The target is a YHS domain-containing protein from Hyphomicrobiales, and the binder is a minibinder of 79 residues.

Target sequence: MSLVKQSRRFVLAGLAMGLAAAALPSQAAEDVSFNTTYGLALRGFDPVGYFTENRAVKGLPTITTTYKGAIYEFASDANKATFLANPEKYVPQFGGFCAWATSQGYKADIDPHAFAVNDGKLYVNFSSFFRDKFHEDLKNNTAKAEANWAKVRTLTEIAR

Starting binder sequence, the first parent sequence: SKEEIEEEYEELLENFSEDEQEEIEEIFEKVAEEQEGLPEIVVYWLASKSQKEFLKRRGINKKKVITRLTELFVLYQFS

Predicted starting complex, target first:
């Protein structure tokens, strides 16, 4: 069996799955603006650590604050104090949903390790693959995500 | 390019037996048939779940290879 034969299957047109999203306003009424699991943002990773350490830093369940209805965990009391002094600097953009998905008009969960800090703002993505796609055209994709956010924030369906 | 995507895809498939390759390709084909109008991240998620279920069912410990194959599939479908 030749692998060349199998590679051509990628050219098949997909089928429309398509009518599930036809539901009208009754489906999308609730404001689900923040990506949380039982109230916890960023899967418990420290929002300040992304800026100060340029990596995903696990927070501690004993060092927390609630901001705009989401619980944040911090790796240190110092990071918590830094956050409290200016929370909007450190919260992830787009409610902590995937930046790439937001740029495409959809709401998706994230991998806390799939992040970037661009122009002083934290972006998180579903995977490093989608983070890299977001960065292939950062200016345009950021603008799309910003333009889409008002609608995306109201969506109740989340790609997990 | 699409040619580069196909080359890497075919190389990575060599990590699997012929029977395993056929099942991997069948999964991608089914997702491709169903993906029209779906966002790229949803297509990735559907393909990834199906391939990881295949790995679990067969007892195969090659998650990194399957992850890359799935990325290449999506790159091809949306390029």
């Amino acid at each position: 069996m030749s692998l060349v034969k199998q590679s051509r299957r990628f050219v098949l047109a997909g089928l429309a799955m398509g009518l599930a999203a036809a539901a009208l306003p009754s489906q999308a009424a609730e404001d689900v603006s923040f990506n949380t699991t039982y109230g916890l943002a960023l899967r418990g990773f420290d929002p300040v650590g992304y800026f100060t350490e340029n990596r995903a830093v696990k927070g501690l369940p004993t060092i927390t604050t609630t901001y705009k209805g989401a619980i944040y965990e911090f790796a240190s009391d110092a990071n918590k104090a830094t956050f409290l002094a200016n929370p909007e600097k450190y919260v992830p953009q787009f409610g902590g949903f995937c930046a790439w998905a937001t740029s495409q008009g959809y709401k998706a969960d994230i991998d806390p390790h799939a992040f970037a800090v661009n122009d002083g703002k934290l972006y998180v993505n579903f995977s490093s693959f989608f983070r890299d796609k977001f960065h292939e055209d950062l200016k345009n994709n950021t603008a799309k995500a910003e333009a889409n956010w008002a609608k995306v924030r109201t969506l109740t369906e989340i790609a997990r | 390019s699409k040619e580069e995507i196909e080359e890497e895809y075919e190389e990575l498939l060599e990590n699997f037996s012929e029977d395993e390759q056929e099942e991997i390709e069948e999964i991608f084909e089914k997702v491709a048939e169903e993906q029209e109008g779906l966002p790229e991240i949803v297509v990735y998620w559907l393909a990834s779940k199906s391939q990881k279920e295949f790995l679990k069912r067969r007892g195969i410990n090659k998650k990194k290879v399957i992850t890359r194959l799935t990325e290449l599939f999506v790159l091809y479908q949306f390029s």

Every structure and every binding outcome described here is computed, not measured, so experiments could tell a different story.

The first mutant has tyrosine in place of Glu34, near the end of the binder's helix 2. The predicted verdict on this mutation is reduced binding, so the parent sequence stays as it was. In the parent, Glu34 lies against the target's Met17. With tyrosine the model no longer places the residue with any confidence, so its new contacts can't be read. A bulky aromatic ring may simply fit less well here than the slimmer acidic chain.

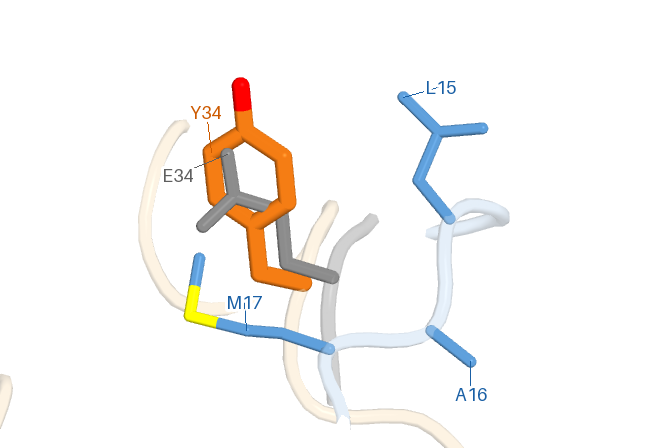
Tyrosine in place of Glu34, with the old side chain in gray, the new one in orange and the target's Leu15, Ala16 and Met17 in blue. These views use one predicted model apiece and draw its polar contacts as dashes; the description keeps to bonds found in a majority of the models.

The next mutant carries two mutations in helix 3 of the binder: leucine in place of Ile41 and arginine in place of Leu46. Binding to the target under this pair is predicted to be improved, and the pair becomes part of the parent sequence. Ile41 rests on the target's Ala101, Phe126 and Phe130; Leu41 keeps both phenylalanines and exchanges Ala101 for Ala108. Residue 46 has no lasting target contact before or after. The binder also shifts, and its Val74 leaves the target's Phe129. Leucine's different branching may suit this greasy pocket, but the two mutations came together and the gain can't be divided between them.

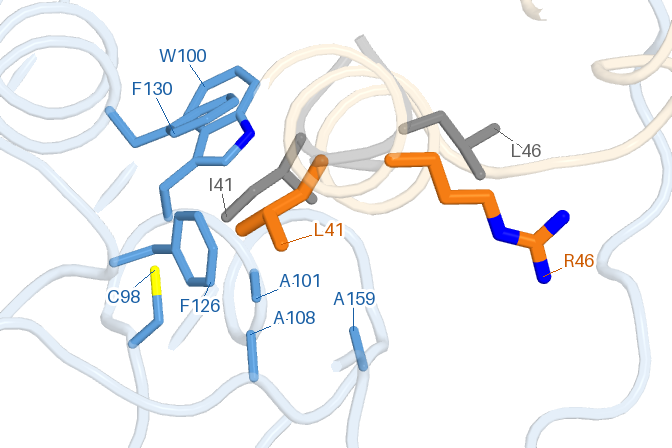
Leucine in place of Ile41 and arginine in place of Leu46, near the target's Cys98, Trp100, Ala101, Ala108, Phe126, Phe130 and Ala159.

Now take lysine in place of Gly37, in the loop between helices 2 and 3 of the binder. Introducing lysine here is predicted to lower binding to the target, and the mutation is dropped. Gly37 lightly brushes a run of small and nonpolar target residues, Gly18 to Ala22. Lys37 holds no steady contact with any of them. A long, charged chain probably has little to gain beside such a nonpolar stretch, where glycine takes up almost no room.

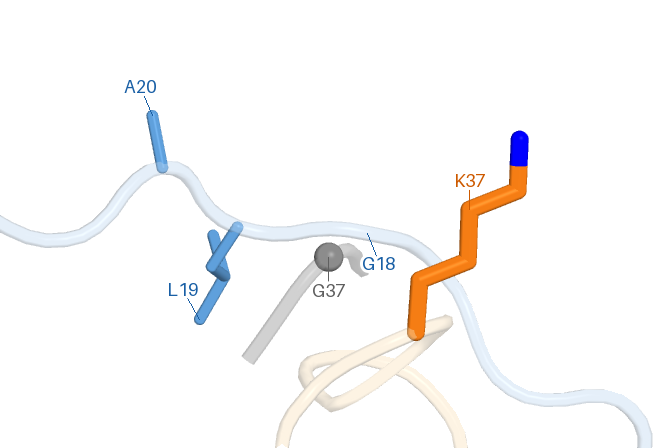
Lysine in place of Gly37, beside the target's Gly18, Leu19 and Ala20.

In the same binder loop, another mutant has methionine in place of Gln35. Relative to the parent sequence, this mutation is predicted to weaken the association with the target, and it is not kept. Gln35 makes only glancing contact with the target's Gly14 and Met17. Met35 loses even that, and the whole binder settles into a somewhat different pose. A greasy side chain that finds no greasy partner likely brings no benefit.

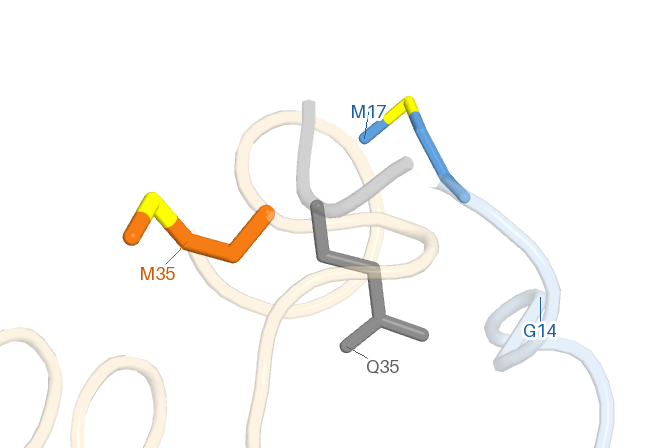
Methionine in place of Gln35, near the target's Gly14 and Met17.

In helix 4 of the binder, one mutant has methionine in place of Glu71. The predicted verdict on this mutation is greatly reduced binding, and the parent sequence stands. Glu71 lies against the target's Phe129, a contact one might expect methionine to make at least as well. Instead, the model offers no trustworthy position for Met71. The loss of the negative charge may matter, though the contacts show no charged partner for it on the target.

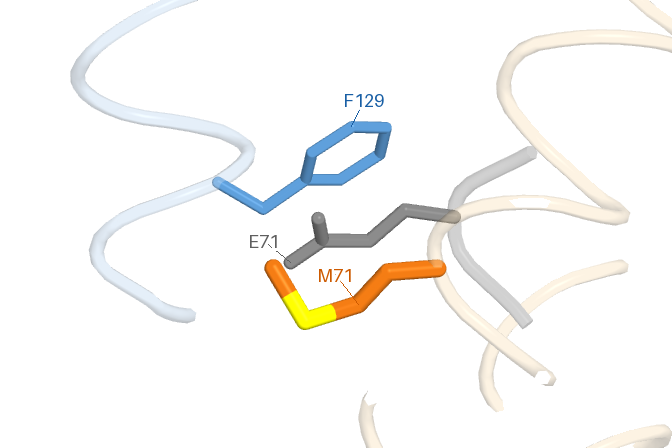
Methionine in place of Glu71, near the target's Phe129.

Further along helix 4 come two mutations at once: valine in place of Leu75 and aspartate in place of Tyr76. Binding to the target under this pair is predicted to be severely impaired, and neither mutation is carried forward. In the parent, Leu75 covers the target's Phe129, while Tyr76 just grazes its Val11. Neither replacement is placed reliably. Valine is smaller than leucine, and aspartate swaps an aromatic ring for a charge, so both plausibly cost nonpolar contact. Which one does the greater harm is unknown.

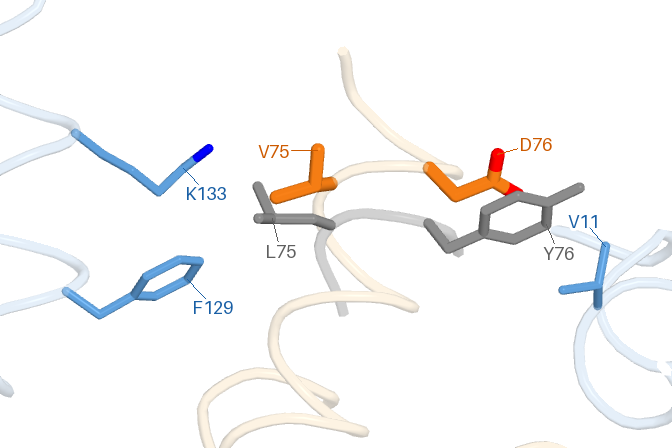
Valine in place of Leu75 and aspartate in place of Tyr76, laid onto the earlier design's pose, with the target's Val11, Phe129 and Lys133.

Back in the loop after helix 2, this mutant has serine in place of Gln35. Introducing serine here is predicted to raise binding to the target, and Ser35 enters the parent sequence. Like glutamine's light touch on the target's Gly14 and Met17, any direct role disappears, since Ser35 has no steady target contact. The binder shifts, however, and its Val42 now meets the target's Arg160. A small polar residue may be easier to accommodate in this loop, with the benefit arising elsewhere.

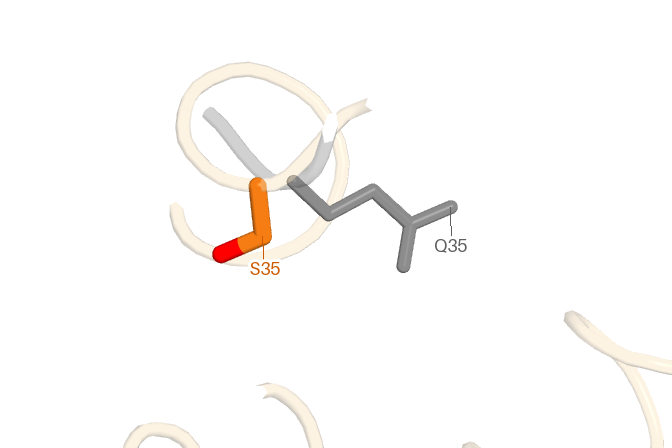
Serine in place of Gln35, with the old binder laid onto the new pose and no target residue close enough to be drawn.

At position 71 in helix 4, the next mutant has arginine in place of the glutamate. Relative to the parent sequence, this mutation is predicted to weaken the association with the target drastically, and Glu71 remains. The glutamate's contact with the target's Phe129 can't be traced in the mutant, because Arg71 has no dependable position. Reversing the charge is a plausible cause, and methionine, which merely removes it, fared badly too.

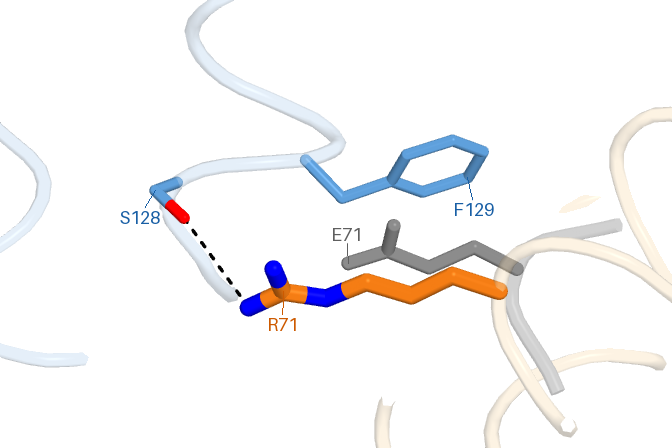
Arginine in place of Glu71, near the target's Ser128 and Phe129.

Another double mutant has glutamate in place of Val42, in helix 3, and methionine in place of Gln77, in helix 4. The predicted verdict on the pair is greatly reduced binding, and the parent sequence is unchanged. Val42 sits on the target's Ala159 and Arg160; Glu42 only skims Ala159. Met77 does gain the target's Met17, where Gln77 had no lasting contact. Meanwhile the pose moves and the binder's Tyr44 loses the target's Phe126. Placing a charge where a nonpolar side chain had packed may be part of the problem, but the two mutations are not separated.

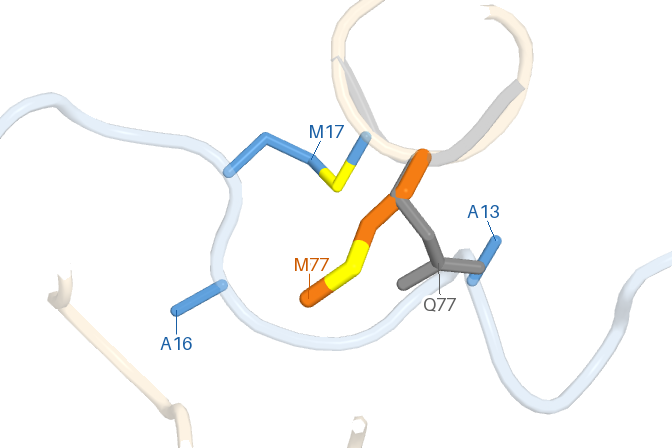
Methionine in place of Gln77, with the old binder laid onto the new pose, near the target's Ala13, Ala16 and Met17.

The following mutant has isoleucine in place of Thr70, in helix 4 of the binder. Binding to the target under this mutation is predicted to be improved, and Ile70 joins the parent sequence. Neither threonine nor isoleucine has a steady contact with the target. The pose shifts, and the binder's Glu36 comes to rest on the target's Ala16. Since isoleucine is the more nonpolar residue, it may help the binder's own packing, but the contacts don't establish this.

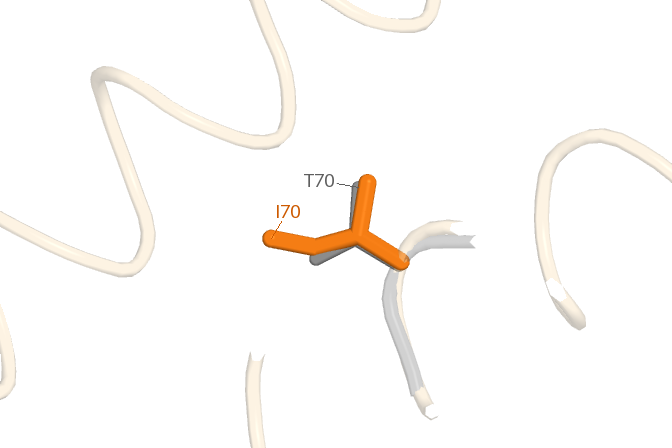
Isoleucine in place of Thr70, with the old binder laid onto the new pose and no target residue close enough to be drawn.

Helix 3 is altered twice in the next mutant, with arginine in place of Leu41 and asparagine in place of Arg46. Introducing the two together is predicted to lower binding to the target by a wide margin, and both are discarded. Leu41 is surrounded by the target's Tyr106, Ala108, Phe126 and Phe130, while Arg46 lightly touches Ala22 and Arg160. Neither new side chain is confidently placed. A positive charge among those mostly nonpolar neighbors is a likely liability, although the share owed to position 46 is unresolved.

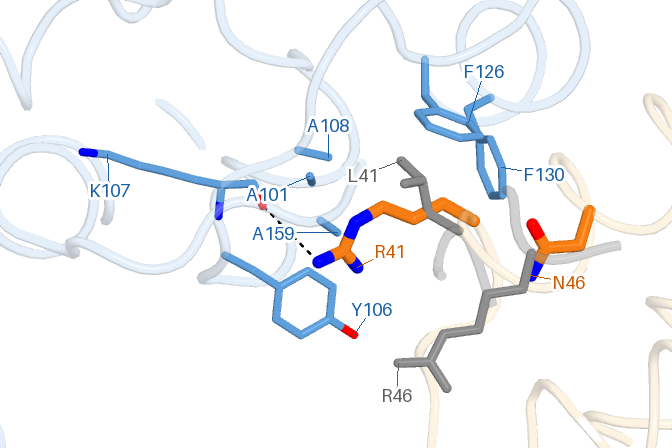
Arginine in place of Leu41 and asparagine in place of Arg46, near the target's Ala101, Tyr106, Lys107, Ala108, Phe126, Phe130 and Ala159.

One position further along helix 3, a mutant has isoleucine in place of Val42. Relative to the parent sequence, this mutation is predicted to weaken the association with the target severely, and valine stays. Val42 touches the target's Ala159 and Arg160; Ile42 keeps Ala159 but gives up Arg160, and the pose shifts. The extra carbon may crowd a tight spot, yet the lost contact alone seems too modest to explain so large a drop.

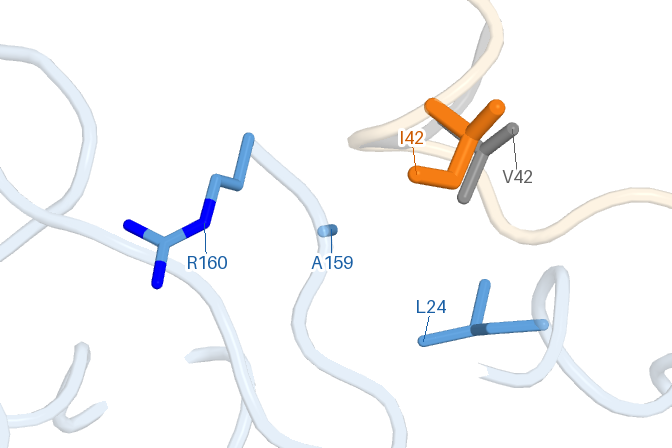
Isoleucine in place of Val42, near the target's Leu24, Ala159 and Arg160.

At the start of helix 3, the next mutant has methionine in place of Glu40. The predicted verdict on this mutation is greatly reduced binding, and the parent sequence is retained. Glu40 forms a salt bridge with the target's Lys133 and also packs against Phe130. Met40 still lies against both residues, but without a charge it can't form the salt bridge, which is the likeliest reason for the loss. Two other binder contacts vanish as well, Glu36 with the target's Ala16 and Val42 with its Arg160.

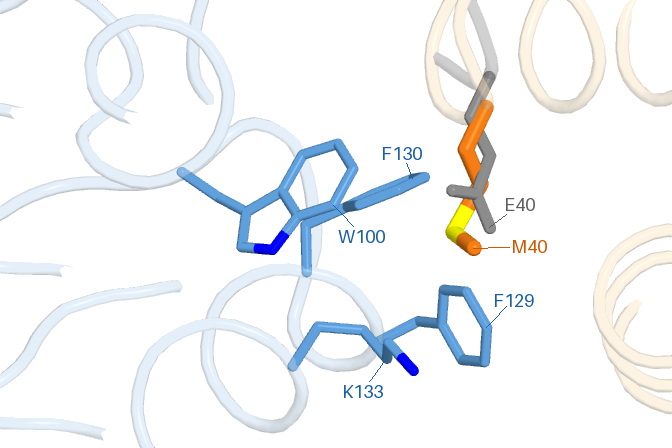
Methionine in place of Glu40, near the target's Trp100, Phe129, Phe130 and Lys133.

In the loop before helix 3, another mutant has alanine in place of Glu36. Binding to the target under this mutation is predicted to be preserved, at about the parent's level, and the parent sequence keeps its glutamate. Glu36 packs on the target's Ala16 and Met17, and its side chain hydrogen-bonds to the backbone of Met17 and Gly18. Ala36 gives all this up for a faint touch on Leu15. These polar contacts seem to contribute little net binding, perhaps because glutamate must shed water to make them.

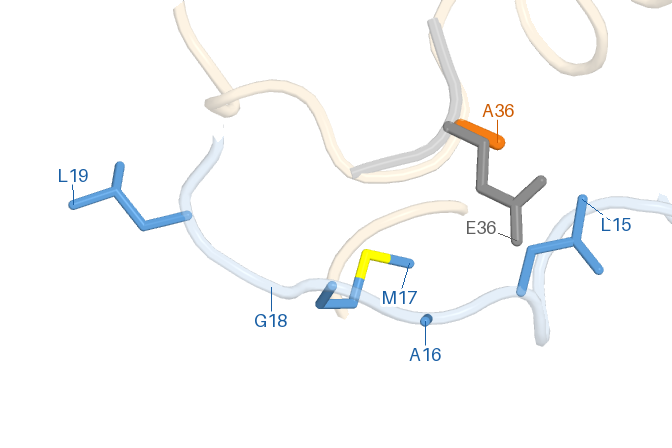
Alanine in place of Glu36, near the target's Leu15, Ala16, Met17, Gly18 and Leu19.

The next mutant has isoleucine in place of Leu41, in the middle of the helix 3 contact. Introducing isoleucine here is predicted to lower binding to the target by a wide margin, and Leu41 remains. Isoleucine holds on to the target's Ala108, Phe126 and Phe130 but trades Tyr106 for Trp100. The pose shifts, and the binder's Glu36 and Val74 lose the target's Ala16 and Phe129. The two side chains are equally greasy and equal in size, so their different branching is the probable cause.

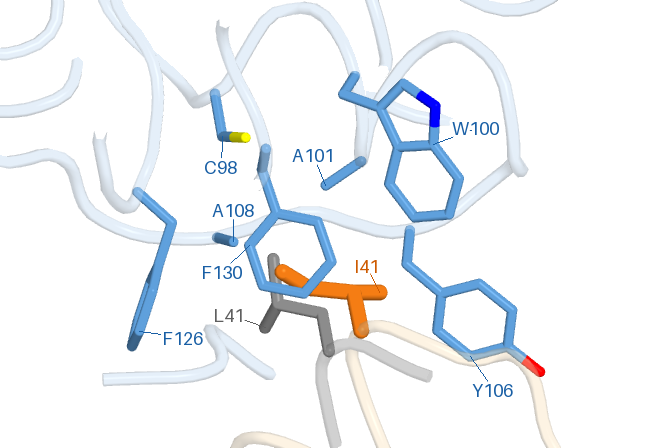
Isoleucine in place of Leu41, near the target's Cys98, Trp100, Ala101, Tyr106, Ala108, Phe126 and Phe130.

Still in helix 3, a mutant has serine in place of Trp45. Relative to the parent sequence, this mutation is predicted to strengthen the association with the target, and Ser45 is carried forward. Trp45 packs on the target's Phe126 and Arg160. Ser45 stays against Phe126, and its side chain hydrogen-bonds to the backbone of Arg160. Nearby, the binder's Tyr44 gains the target's Ser127, while Val42 loses Arg160. A small polar side chain may serve better here than a bulky ring.

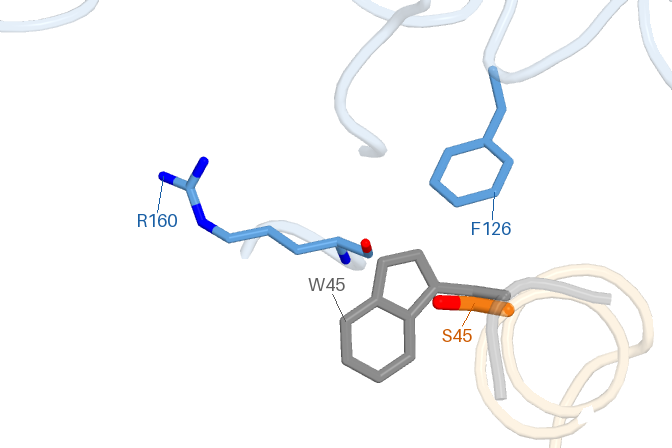
Serine in place of Trp45, near the target's Phe126 and Arg160.

Another double mutant has isoleucine in place of Glu29, in helix 2, and leucine in place of Tyr44, in helix 3. The predicted verdict on the pair is greatly reduced binding, and the parent sequence holds. Glu29 scarcely meets the target's Phe10, whereas Ile29 packs on Val11. Tyr44 touches Phe126, Ser127, Phe129 and Phe130 of the target; Leu44 retains only the last two, and the pose shifts. Losing an aromatic ring among phenylalanines may well hurt, though the pair doesn't prove it.

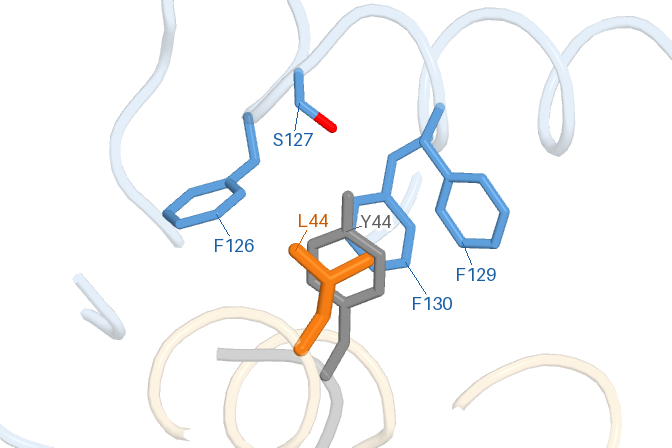
Leucine in place of Tyr44, near the target's Phe126, Ser127, Phe129 and Phe130.

At the same helix 3 position, a mutant has tryptophan in place of Tyr44. Binding to the target under this mutation is predicted to be severely impaired, and tyrosine is kept. Trp44 touches the same four target residues as Tyr44, so the contacts don't explain the loss. Tryptophan is larger and lacks tyrosine's hydroxyl, and either difference could matter.

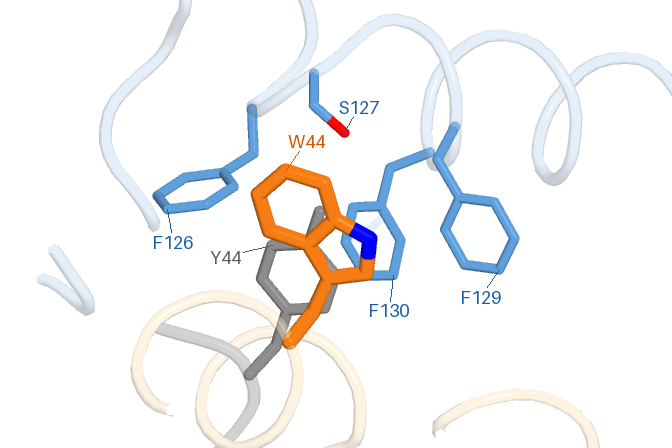
Tryptophan in place of Tyr44, near the target's Phe126, Ser127, Phe129 and Phe130.

The best design overall is therefore the parent sequence as it now stands, with Ser35, Leu41, Ser45, Arg46 and Ile70. It is predicted to bind far better than the starting design.

Final binder sequence: SKEEIEEEYEELLENFSEDEQEEIEEIFEKVAEESEGLPELVVYSRASKSQKEFLKRRGINKKKVITRLIELFVLYQFS

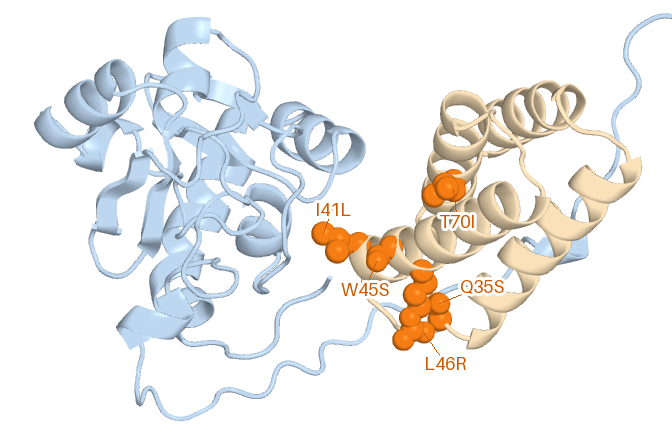
The whole final complex, with the target in pale blue, the binder in pale orange and the side chains that differ from the start as orange spheres.

What the predictions favor is a binder whose helix 3 fills the target's nonpolar surface around Phe126, Phe129 and Phe130. Position 41 wants leucine: isoleucine is predicted to be much worse, and arginine failed too, though alongside a second mutation. Position 44 wants tyrosine, since tryptophan is much worse even with the same contacts, and leucine failed as part of a pair. Position 40 wants an acid to pair with the target's Lys133, and position 45 a small polar residue that can reach the backbone of Arg160. Position 42 favors valine, though its contact with Arg160 can't be the whole reason, because that contact is also lost when Ser45 improves the design.

In helix 4, Glu71 should stay, as both a neutral and a positive replacement are predicted to do great harm. Leu75 and Tyr76 are best left alone, although they were only changed together. Isoleucine at position 70 helps without touching the target, a reminder that useful mutations can lie outside the interface.

The loop asks for restraint: glycine at 37, and serine at 35 rather than glutamine or methionine. Glu36 looks replaceable by alanine, while Glu34, at the end of helix 2, should not become tyrosine. Above all, the predictions warn against placing charge in the nonpolar pocket around position 41, giving up the salt bridge to Lys133, and assuming that more bulk or more grease means tighter binding.